A proline on a strand of the target stood out in this site, where both helices of the starting minibinder leaned on its ring. The target was the Activator of Hsp90 ATPase homologue 1/2-like C-terminal domain-containing protein from Jiulongibacter sediminis.

Target sequence: MTTEILAEPGKLDFYIKRMFRASLPLVYRTFTEKDLFVKWFMPADAGLTAESMNCREGGSFHLSHSGPGGMKMGFKGVYHEVSPENGIIKTSEFIGLPQKLLPVLEMTTFKQIDEERSEVTIHTICPSVAYRDNMISAGMKPTLDITHFQLQNLLDSLS

Starting binder: MMTEEEKKEEEKEERKKTLEFFMAFVKFAIAVLKERKDNPEIKKLIKELEKRYKKLEEEYKKL

Folding the sequences together gives this model.
């Protein structure tokens, strides 16, 4: 199973699609429960900390870590929708630099494919075409391959 | 049960993953900031990030 990125030239948005060997409820838990999310969303030795993750409509999140050479990075934002039926809609901004990088709108949906497999689709809308293209070309696919591999391992350990 | 050699190789692979993640972030940040390079503070930050990227890349190549 592999992660696909679907991006039409000149658009503000892209889609990330990945099949996971797990039930929809289990996959949903790994995206919505703080203690599970921090286990897969970043490489294991990066030390991801959830300062807050109130995963409900109107809740906020603030995740951070210190990387190589004391480099700080993280994400913060607000949840606008959180349910298995409608997915997760949030605004998210990279943080950790003295300059702002601007937020994205992210919409995650979950679809049960069969008894053993679920598909996750992440639809992201960026503030500009250049921003979107830069995010994809900077190494988005390899980083997603790393974290989605970790997610499958986490799902296996929970079932 | 993992041997010391297998544990060492696993740590090396985990480090590679971390470096790839941060290299991608720094590259993205540089690209976004370059759209705004009228500002001297932004130009200085870009140069710092370029230096950080080279150091990450050097470490990655050694693994």
């Amino acid at each position: 199973m592999t992660t696909e990125i679907l991006a039409e030239p000149g658009k503000l948005d892209f889609y990330i699609k990945r099949m996971f060997r797990a039930s929809l409820p289990l996959v949903y838990r790994t995206f919505t429960e703080k203690d599970l999310f921090v286990k897969w969303f970043m490489p294991a030795d990066a030390g991801l900390t959830a300062e807050s993750m109130n995963c409900r409509e109107g809740g906020s999140f603030h995740l951070s870590h210190s990387g190589p050479g004391g480099m700080k990075m993280g994400f913060k934002g607000v949840y606008h929708e959180v349910s298995p039926e409608n997915g997760i809609i949030k605004t998210s901004e990279f943080i950790g630099l003295p300059q702002k990088l601007l937020p994205v709108l992210e919409m995650t949906t979950f679809k049960q494919i069969d008894e053993e497999r679920s598909e996750v689709t992440i639809h992201t809308i960026c503030p500009s075409v250049a921003y979107r293209d830069n995010m994809i070309s900077a190494g988005m696919k390899p980083t997603l391959d790393i974290t989605h591999f970790q997610l499958q391992n986490l799902l296996d350990s929970l079932s | 049960m993992m041997t010391e050699e297998e544990k060492k190789e696993e740590e090396k692979e985990e480090r590679k993953k971390t470096l790839e993640f941060f290299m991608a972030f720094v590259k993205f940040a540089i690209a976004v900031l370059k759209e705004r390079k009228d500002n001297p503070e932004i130009k200085k930050l870009i140069k710092e990030l370029e230096k950080r990227y080279k150091k990450l890349e050097e470490e990655y190549k050694k693994l």

All structures here were modeled, and every effect on binding is a prediction drawn from them, not a measurement.

The binder's first helix ran from the target's Pro43 and Ile146, past Pro68, to Leu101 and Tyr131, presenting Phe21, Phe22, Phe25 and Phe28. Its second helix covered the target's Leu97–Gln99 loop. All mutations were in the binder, and each design was compared with the parent, the best design up to that point. Mutations were carried forward only when a design scored above its parent.

## Design 1: positions 21, 28 and 52

With Phe21Ile, Phe28Met and Arg52Thr, predicted affinity decreased. Ile21 traded the target's Met73 for Ile146, and Thr52 moved from Met71 to Pro68. Met28 kept Phe94 and Met135 but gave up Leu101, Tyr131 and Asn134. A flexible chain may have filled that broad patch less well than a ring, although the mutation was not tested alone.

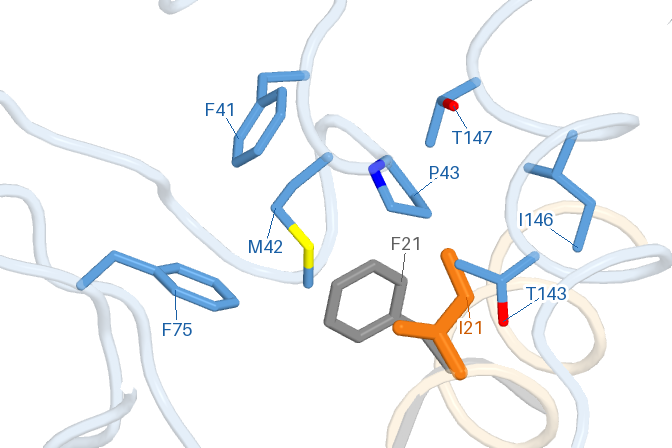
Phe21Ile near the target's Met42, Pro43 and Ile146, with the old side chain gray, the new one orange and target residues blue. Only one of the repeated predictions is pictured each time, with dashes for its possible hydrogen bonds; the text follows the consensus of the predictions, so the two can differ.

## Design 2: positions 21, 22 and 41

Phe21Val, Phe22Met and Glu41Thr together were predicted to be harmless. Val21 retained the target's Met42, Pro43 and Thr143, while Met22 held His65 and Gly67 but lost Pro68, Met71 and Met73. Position 41 had only grazed Gln99. New packing of the binder's Phe25 against Met42 and Phe75 may have offset the losses.

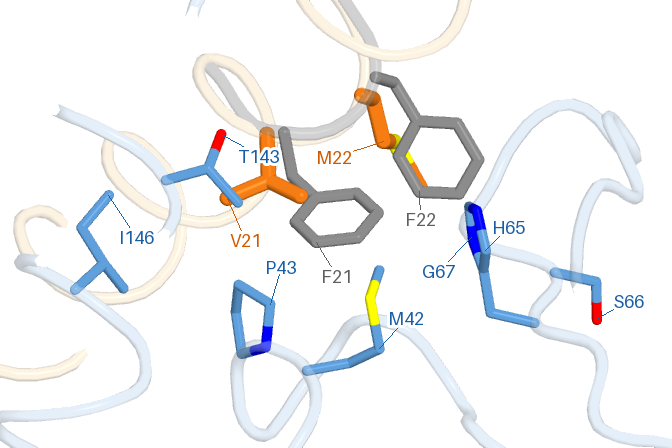
Phe22Met and Phe21Val with the target's Met42, Pro43, His65 and Gly67.

## Design 3: positions 14, 22 and 27

The design carrying Glu14Gln, Phe22Leu and Lys27Glu scored far below the parent. Gln14 removed a like charge near the target's Asp45, and Glu27 still lay against Ala138. Leu22, however, reached only His65, where phenylalanine had also covered Gly67, Pro68, Met71 and Met73, making it the likeliest cause.

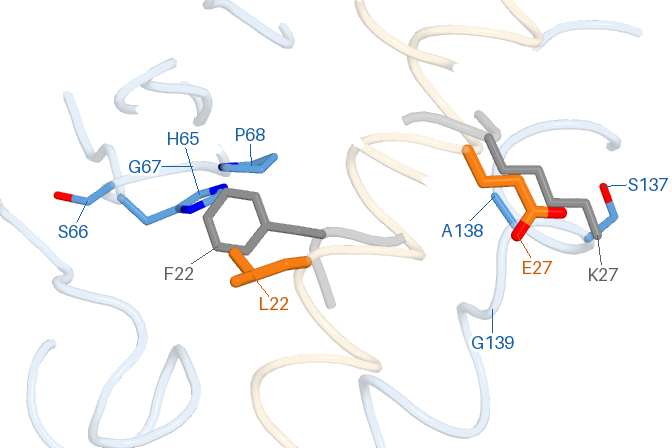
Phe22Leu and Lys27Glu with the target's His65, Pro68 and Ala138.

## Design 4: position 22

Phe22Leu alone made the binder much less likely to bind, by the model. No reliable bound arrangement emerged, so new contacts could not be read. Greasiness was evidently not enough here: a branched leucine probably could not replace a flat ring lying along the target's Gly67 and Pro68.

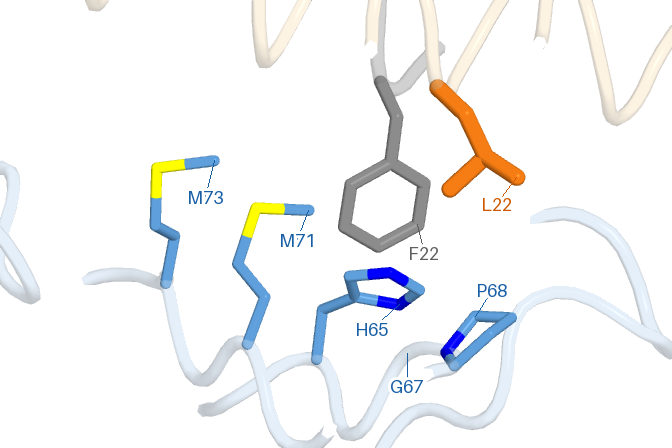
Phe22Leu with the target's His65, Gly67, Pro68, Met71 and Met73.

## Design 5: positions 19, 29 and 52

Leu19Ile, Ala29Ser and Arg52Gln gave a design inferior by the score. Ile19 left the target's Pro68, and polar Ser29 only brushed Leu101, which alanine had packed against. Gln52 exchanged Met71 for Pro68 and a hydrogen bond to the Gly69 backbone, while the binder's Thr18 lost its bond to Asp45. The cost could not be assigned to one mutation.

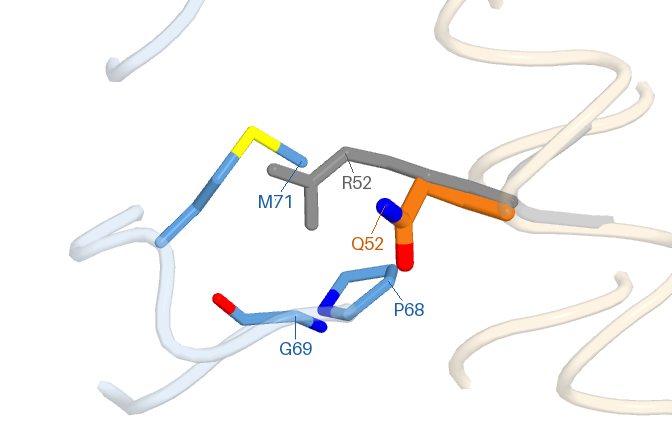
Arg52Gln with the target's Pro68, Gly69 and Met71.

## Design 6: positions 22, 28 and 42

Predicted affinity decreased sharply with Phe22Arg, Phe28Ile and Ile42Gln. The model could not place this binder with confidence. Rings had been removed from both the target's Pro68 strand and its Leu101–Tyr131 patch, and Ile42 no longer offered a nonpolar surface to Gln99. Losing several anchors at once was a plausible explanation.

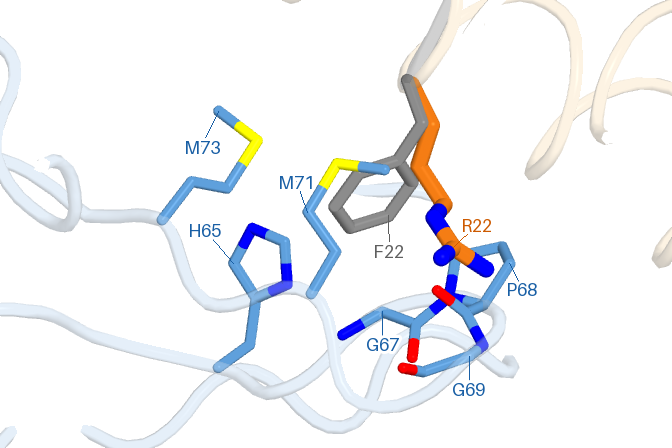
Phe22Arg, laid onto the parent's pose, with the target's His65, Pro68 and Met73.

## Design 7: positions 21, 22 and 41

The combination of Phe21Arg, Phe22Gln and Glu41Leu was predicted to be very harmful. Again no dependable complex was obtained. Position 41 had hardly met the target, so suspicion fell on the charged and polar groups now facing its Met42, Pro43 and Pro68, which offered little in return for lost water.

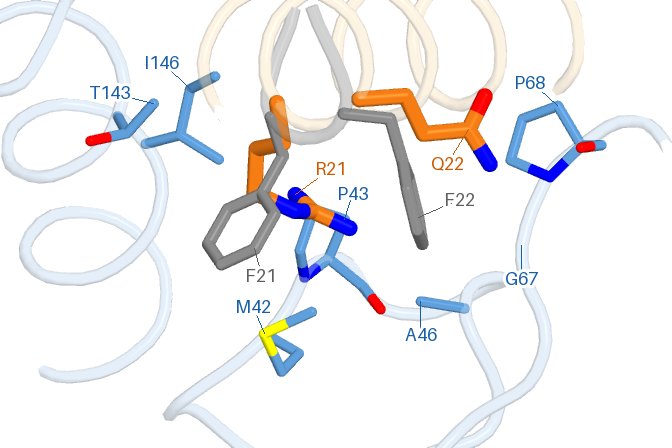
Phe21Arg and Phe22Gln, laid onto the parent's pose, with the target's Met42, Pro43 and Pro68.

## Design 8: positions 17, 20 and 27

Lys17Leu, Glu20Ala and Lys27Arg scored far below the parent. Leu17 kept the target's Pro43 and Ile146, Ala20 lost Ile146, and Arg27 added a hydrogen bond to the Ala138 backbone. Farther along, the binder's Val32 and Leu33 slipped off Tyr131 and Leu101, respectively. These modest shifts did not explain so large a drop.

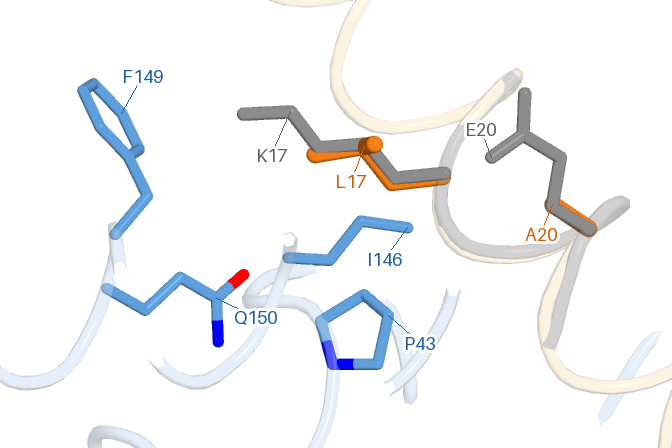
Lys17Leu and Glu20Ala with the target's Pro43, Ile146 and Phe149.

## Design 9: position 45

Leu45Gln left predicted affinity about the same. Glutamine rested on the target's Pro98 and Gln99 just as leucine had, suggesting that this partly polar loop did not require a purely hydrophobic partner here.

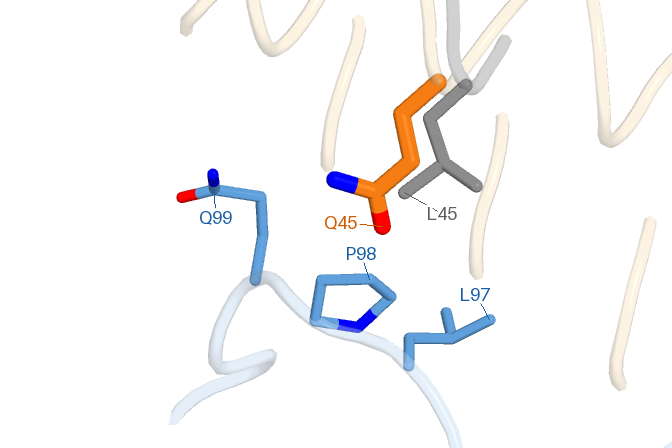
Leu45Gln with the target's Leu97, Pro98 and Gln99.

## Design 10: position 17

Lys17Glu was predicted to be harmless. Glu17 lost the target's Pro43 but stayed against Ile146. Since reversing the charge mattered little, the lysine had probably not been making an important electrostatic contribution.

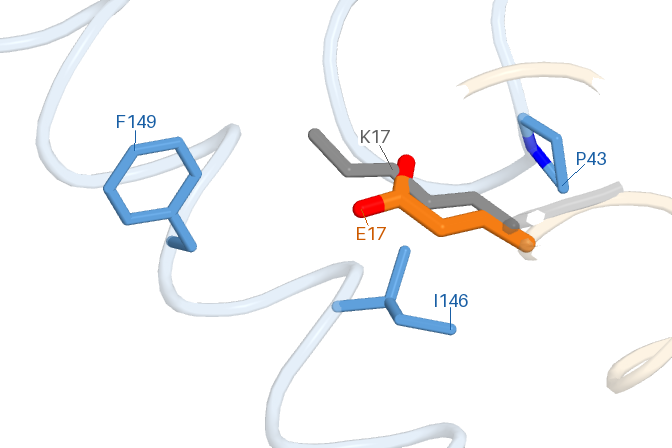
Lys17Glu with the target's Pro43, Ile146 and Phe149.

## Design 11: positions 20, 21 and 22

With Glu20Phe, Phe21Tyr and Phe22Leu, the design was far inferior by the score. Phe20 shifted from the target's Ile146 to Gly139 and Pro142, Tyr21 lost Met73, and Leu22 scarcely reached His65. Rings at neighboring positions did not make up for Phe22Leu, which had been damaging by itself.

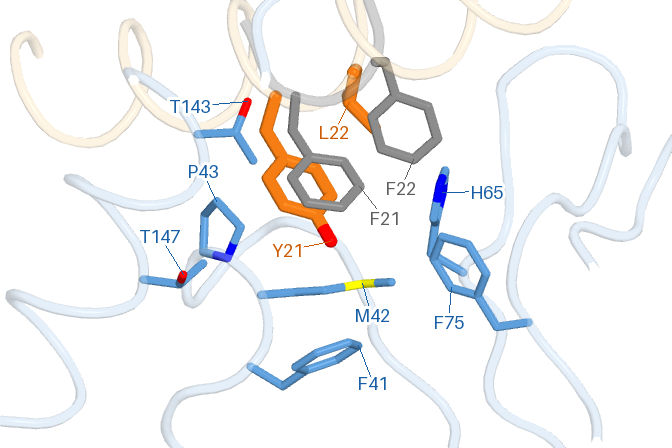
Phe21Tyr and Phe22Leu with the target's Met42, Pro43, His65 and Thr143.

## Design 12: positions 21, 24 and 52

Phe21Pro, Ala24Phe and Arg52Gln made the binder less likely to bind, by the model. Phe24 spread from the target's Gly139 onto Met135, Ala138 and Met140, but Pro21 lost Met42 and Met73, and Gln52 only skimmed Met71. Proline also lacks the backbone hydrogen-bond donor that a helix needs, so it may have strained the first helix.

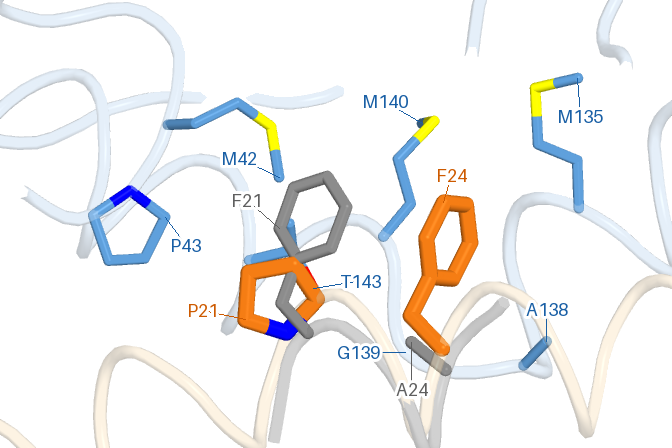
Phe21Pro and Ala24Phe with the target's Pro43, Met135, Gly139 and Thr143.

## Design 13: position 19

Leu19Met scored level with the parent. Methionine made only glancing contact with the target's Pro68, and the binder's Arg15 and Thr18 also left that proline, while Phe22 gained Ser66. These outer contacts with Pro68 appeared dispensable.

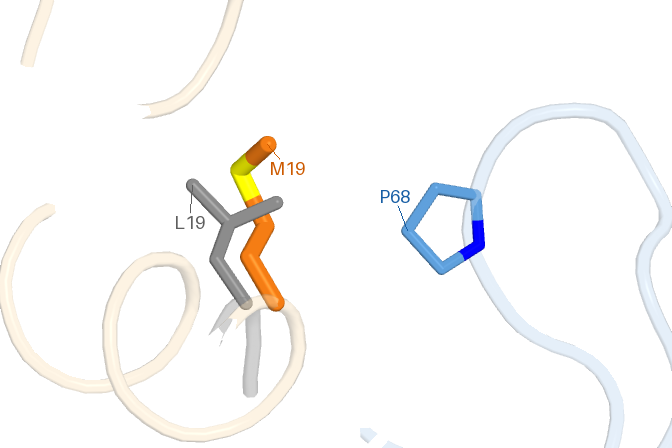
Leu19Met beside the target's Pro68.

## Design 14: positions 14, 17 and 22

Glu14Asp, Lys17Leu and Phe22Met decreased predicted affinity greatly. No trustworthy pose was available to interpret. Asp14 preserved the negative charge that had sat near the target's Asp45. Met22 had been tolerated in design 2, so its effect may have depended on its neighbors. Leu17 was shared with design 8 but was never isolated.

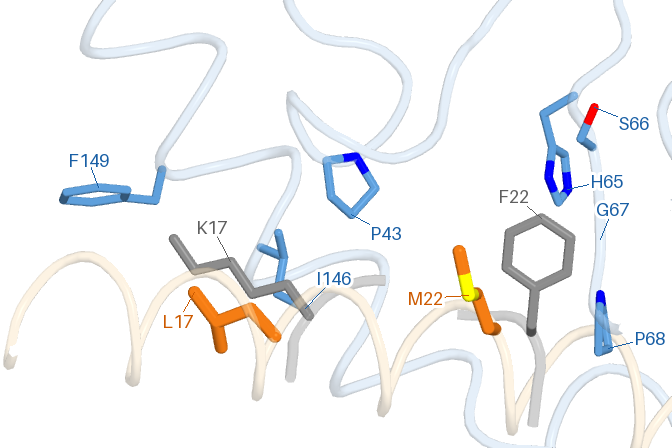
Phe22Met and Lys17Leu with the target's Pro43, His65, Pro68 and Ile146.

## Design 15: positions 17, 21 and 52

With Lys17Asp, Phe21Ile and Arg52Asp, predicted affinity increased, and this design became the parent. Asp17 kept the target's Ile146 but not Pro43, Ile21 exchanged Met73 for Ile146, and Asp52 largely withdrew from Met71. The binder's Glu14 gained packing on Ala44. Isoleucine suited the nonpolar surroundings, but it had also appeared in the lower-scoring design 1, so the credit belonged to the combination.

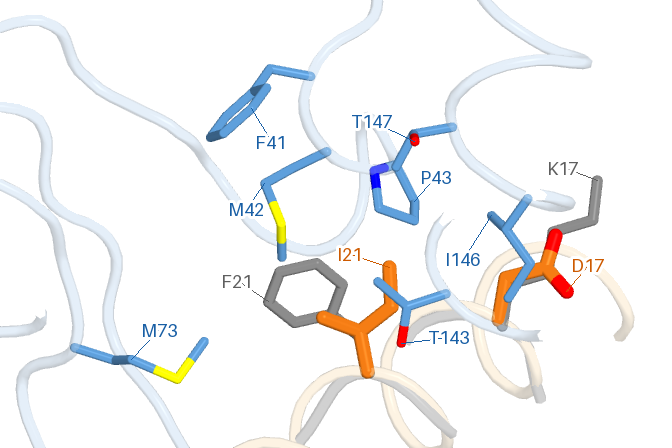
Phe21Ile and Lys17Asp with the target's Met42, Pro43, Thr143 and Ile146.

## Design 16: positions 32, 45 and 49

Val32Thr, Leu45Asn and Leu49Tyr scored below the new parent. Thr32 still met the target's Leu101, Asn45 kept Pro98 and hydrogen-bonded to Gln99, and Tyr49 added Pro98 to its Leu97 contact. At the far end, the binder's Glu14 lost Asp45 and Ala44, including a hydrogen bond to the latter's backbone. That loss, or a hydroxyl beside Leu101, may have outweighed the gains.

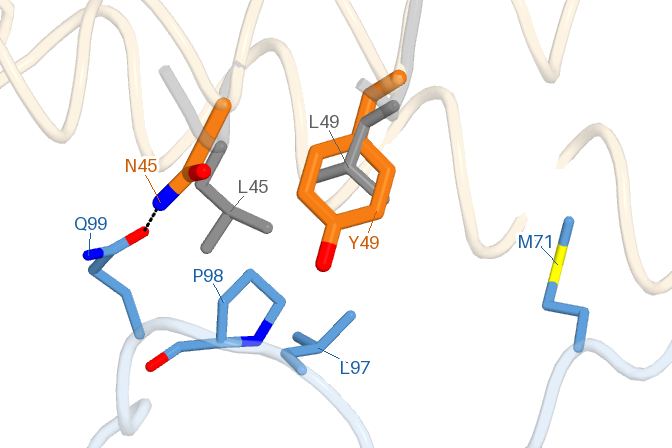
Leu45Asn and Leu49Tyr with the target's Leu97, Pro98 and Gln99.

## Design 17: position 25

Phe25Gln was predicted to be helpful and was carried forward. The ring had packed on the target's Met73, Phe94 and Leu97; glutamine kept Phe94 and formed a hydrogen bond to His65. The binder's Phe22 also shifted, leaving Met73 and gaining Ala46 and Ser66, and Asp52 reached Pro68. The amide probably supplied a polar partner for the histidine, which phenylalanine could not do.

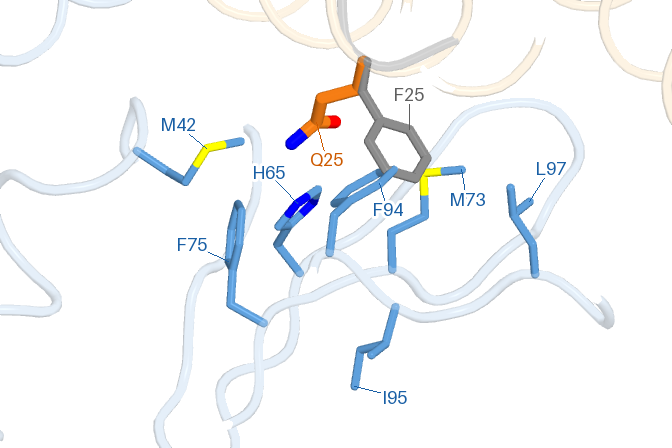
Phe25Gln with the target's His65, Met73, Phe94 and Leu97.

## What the target wanted

Design 17 was the best overall, combining Lys17Asp, Phe21Ile, Phe25Gln and Arg52Asp. It scored far above the start, with a confidently predicted interface.

Final binder: MMTEEEKKEEEKEERKDTLEIFMAQVKFAIAVLKERKDNPEIKKLIKELEKDYKKLEEEYKKL

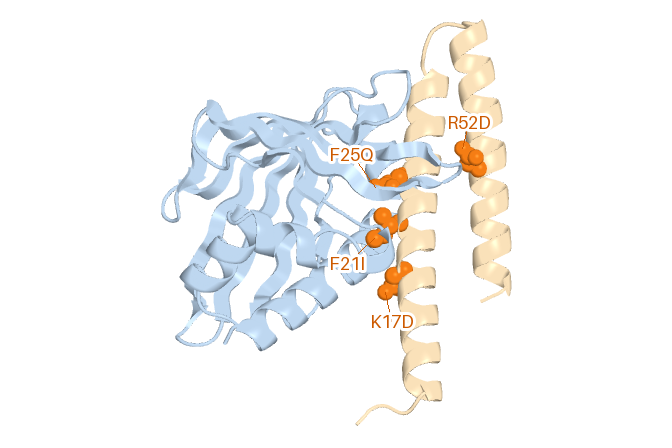
The final complex, with the target pale blue, the binder pale orange and the side chains that differ from the start as orange spheres.

The predictions favored a mostly nonpolar face on the first helix with a well-placed polar group inside it. Position 22 preferred phenylalanine along the target's His65–Pro68 strand, and position 25 did better with a glutamine that reached His65. Position 21 needed no ring, with isoleucine fitting among Met42, Pro43, Thr143 and Ile146. Phe28 and Val32 covered Leu101 and Tyr131 and seemed worth keeping, though neither was changed alone. At the edge, the binder's Arg15 and Thr18 paired with the target's Asp45, and Glu14 bonded to the Ala44 backbone.

Positions 17 and 52 accepted aspartate, while position 19 tolerated methionine and position 45 glutamine. The clearest thing to avoid was leucine at 22. On evidence from combined mutations only, the predictions also disfavored polar residues at 22, arginine or proline at 21, and leucine at 17.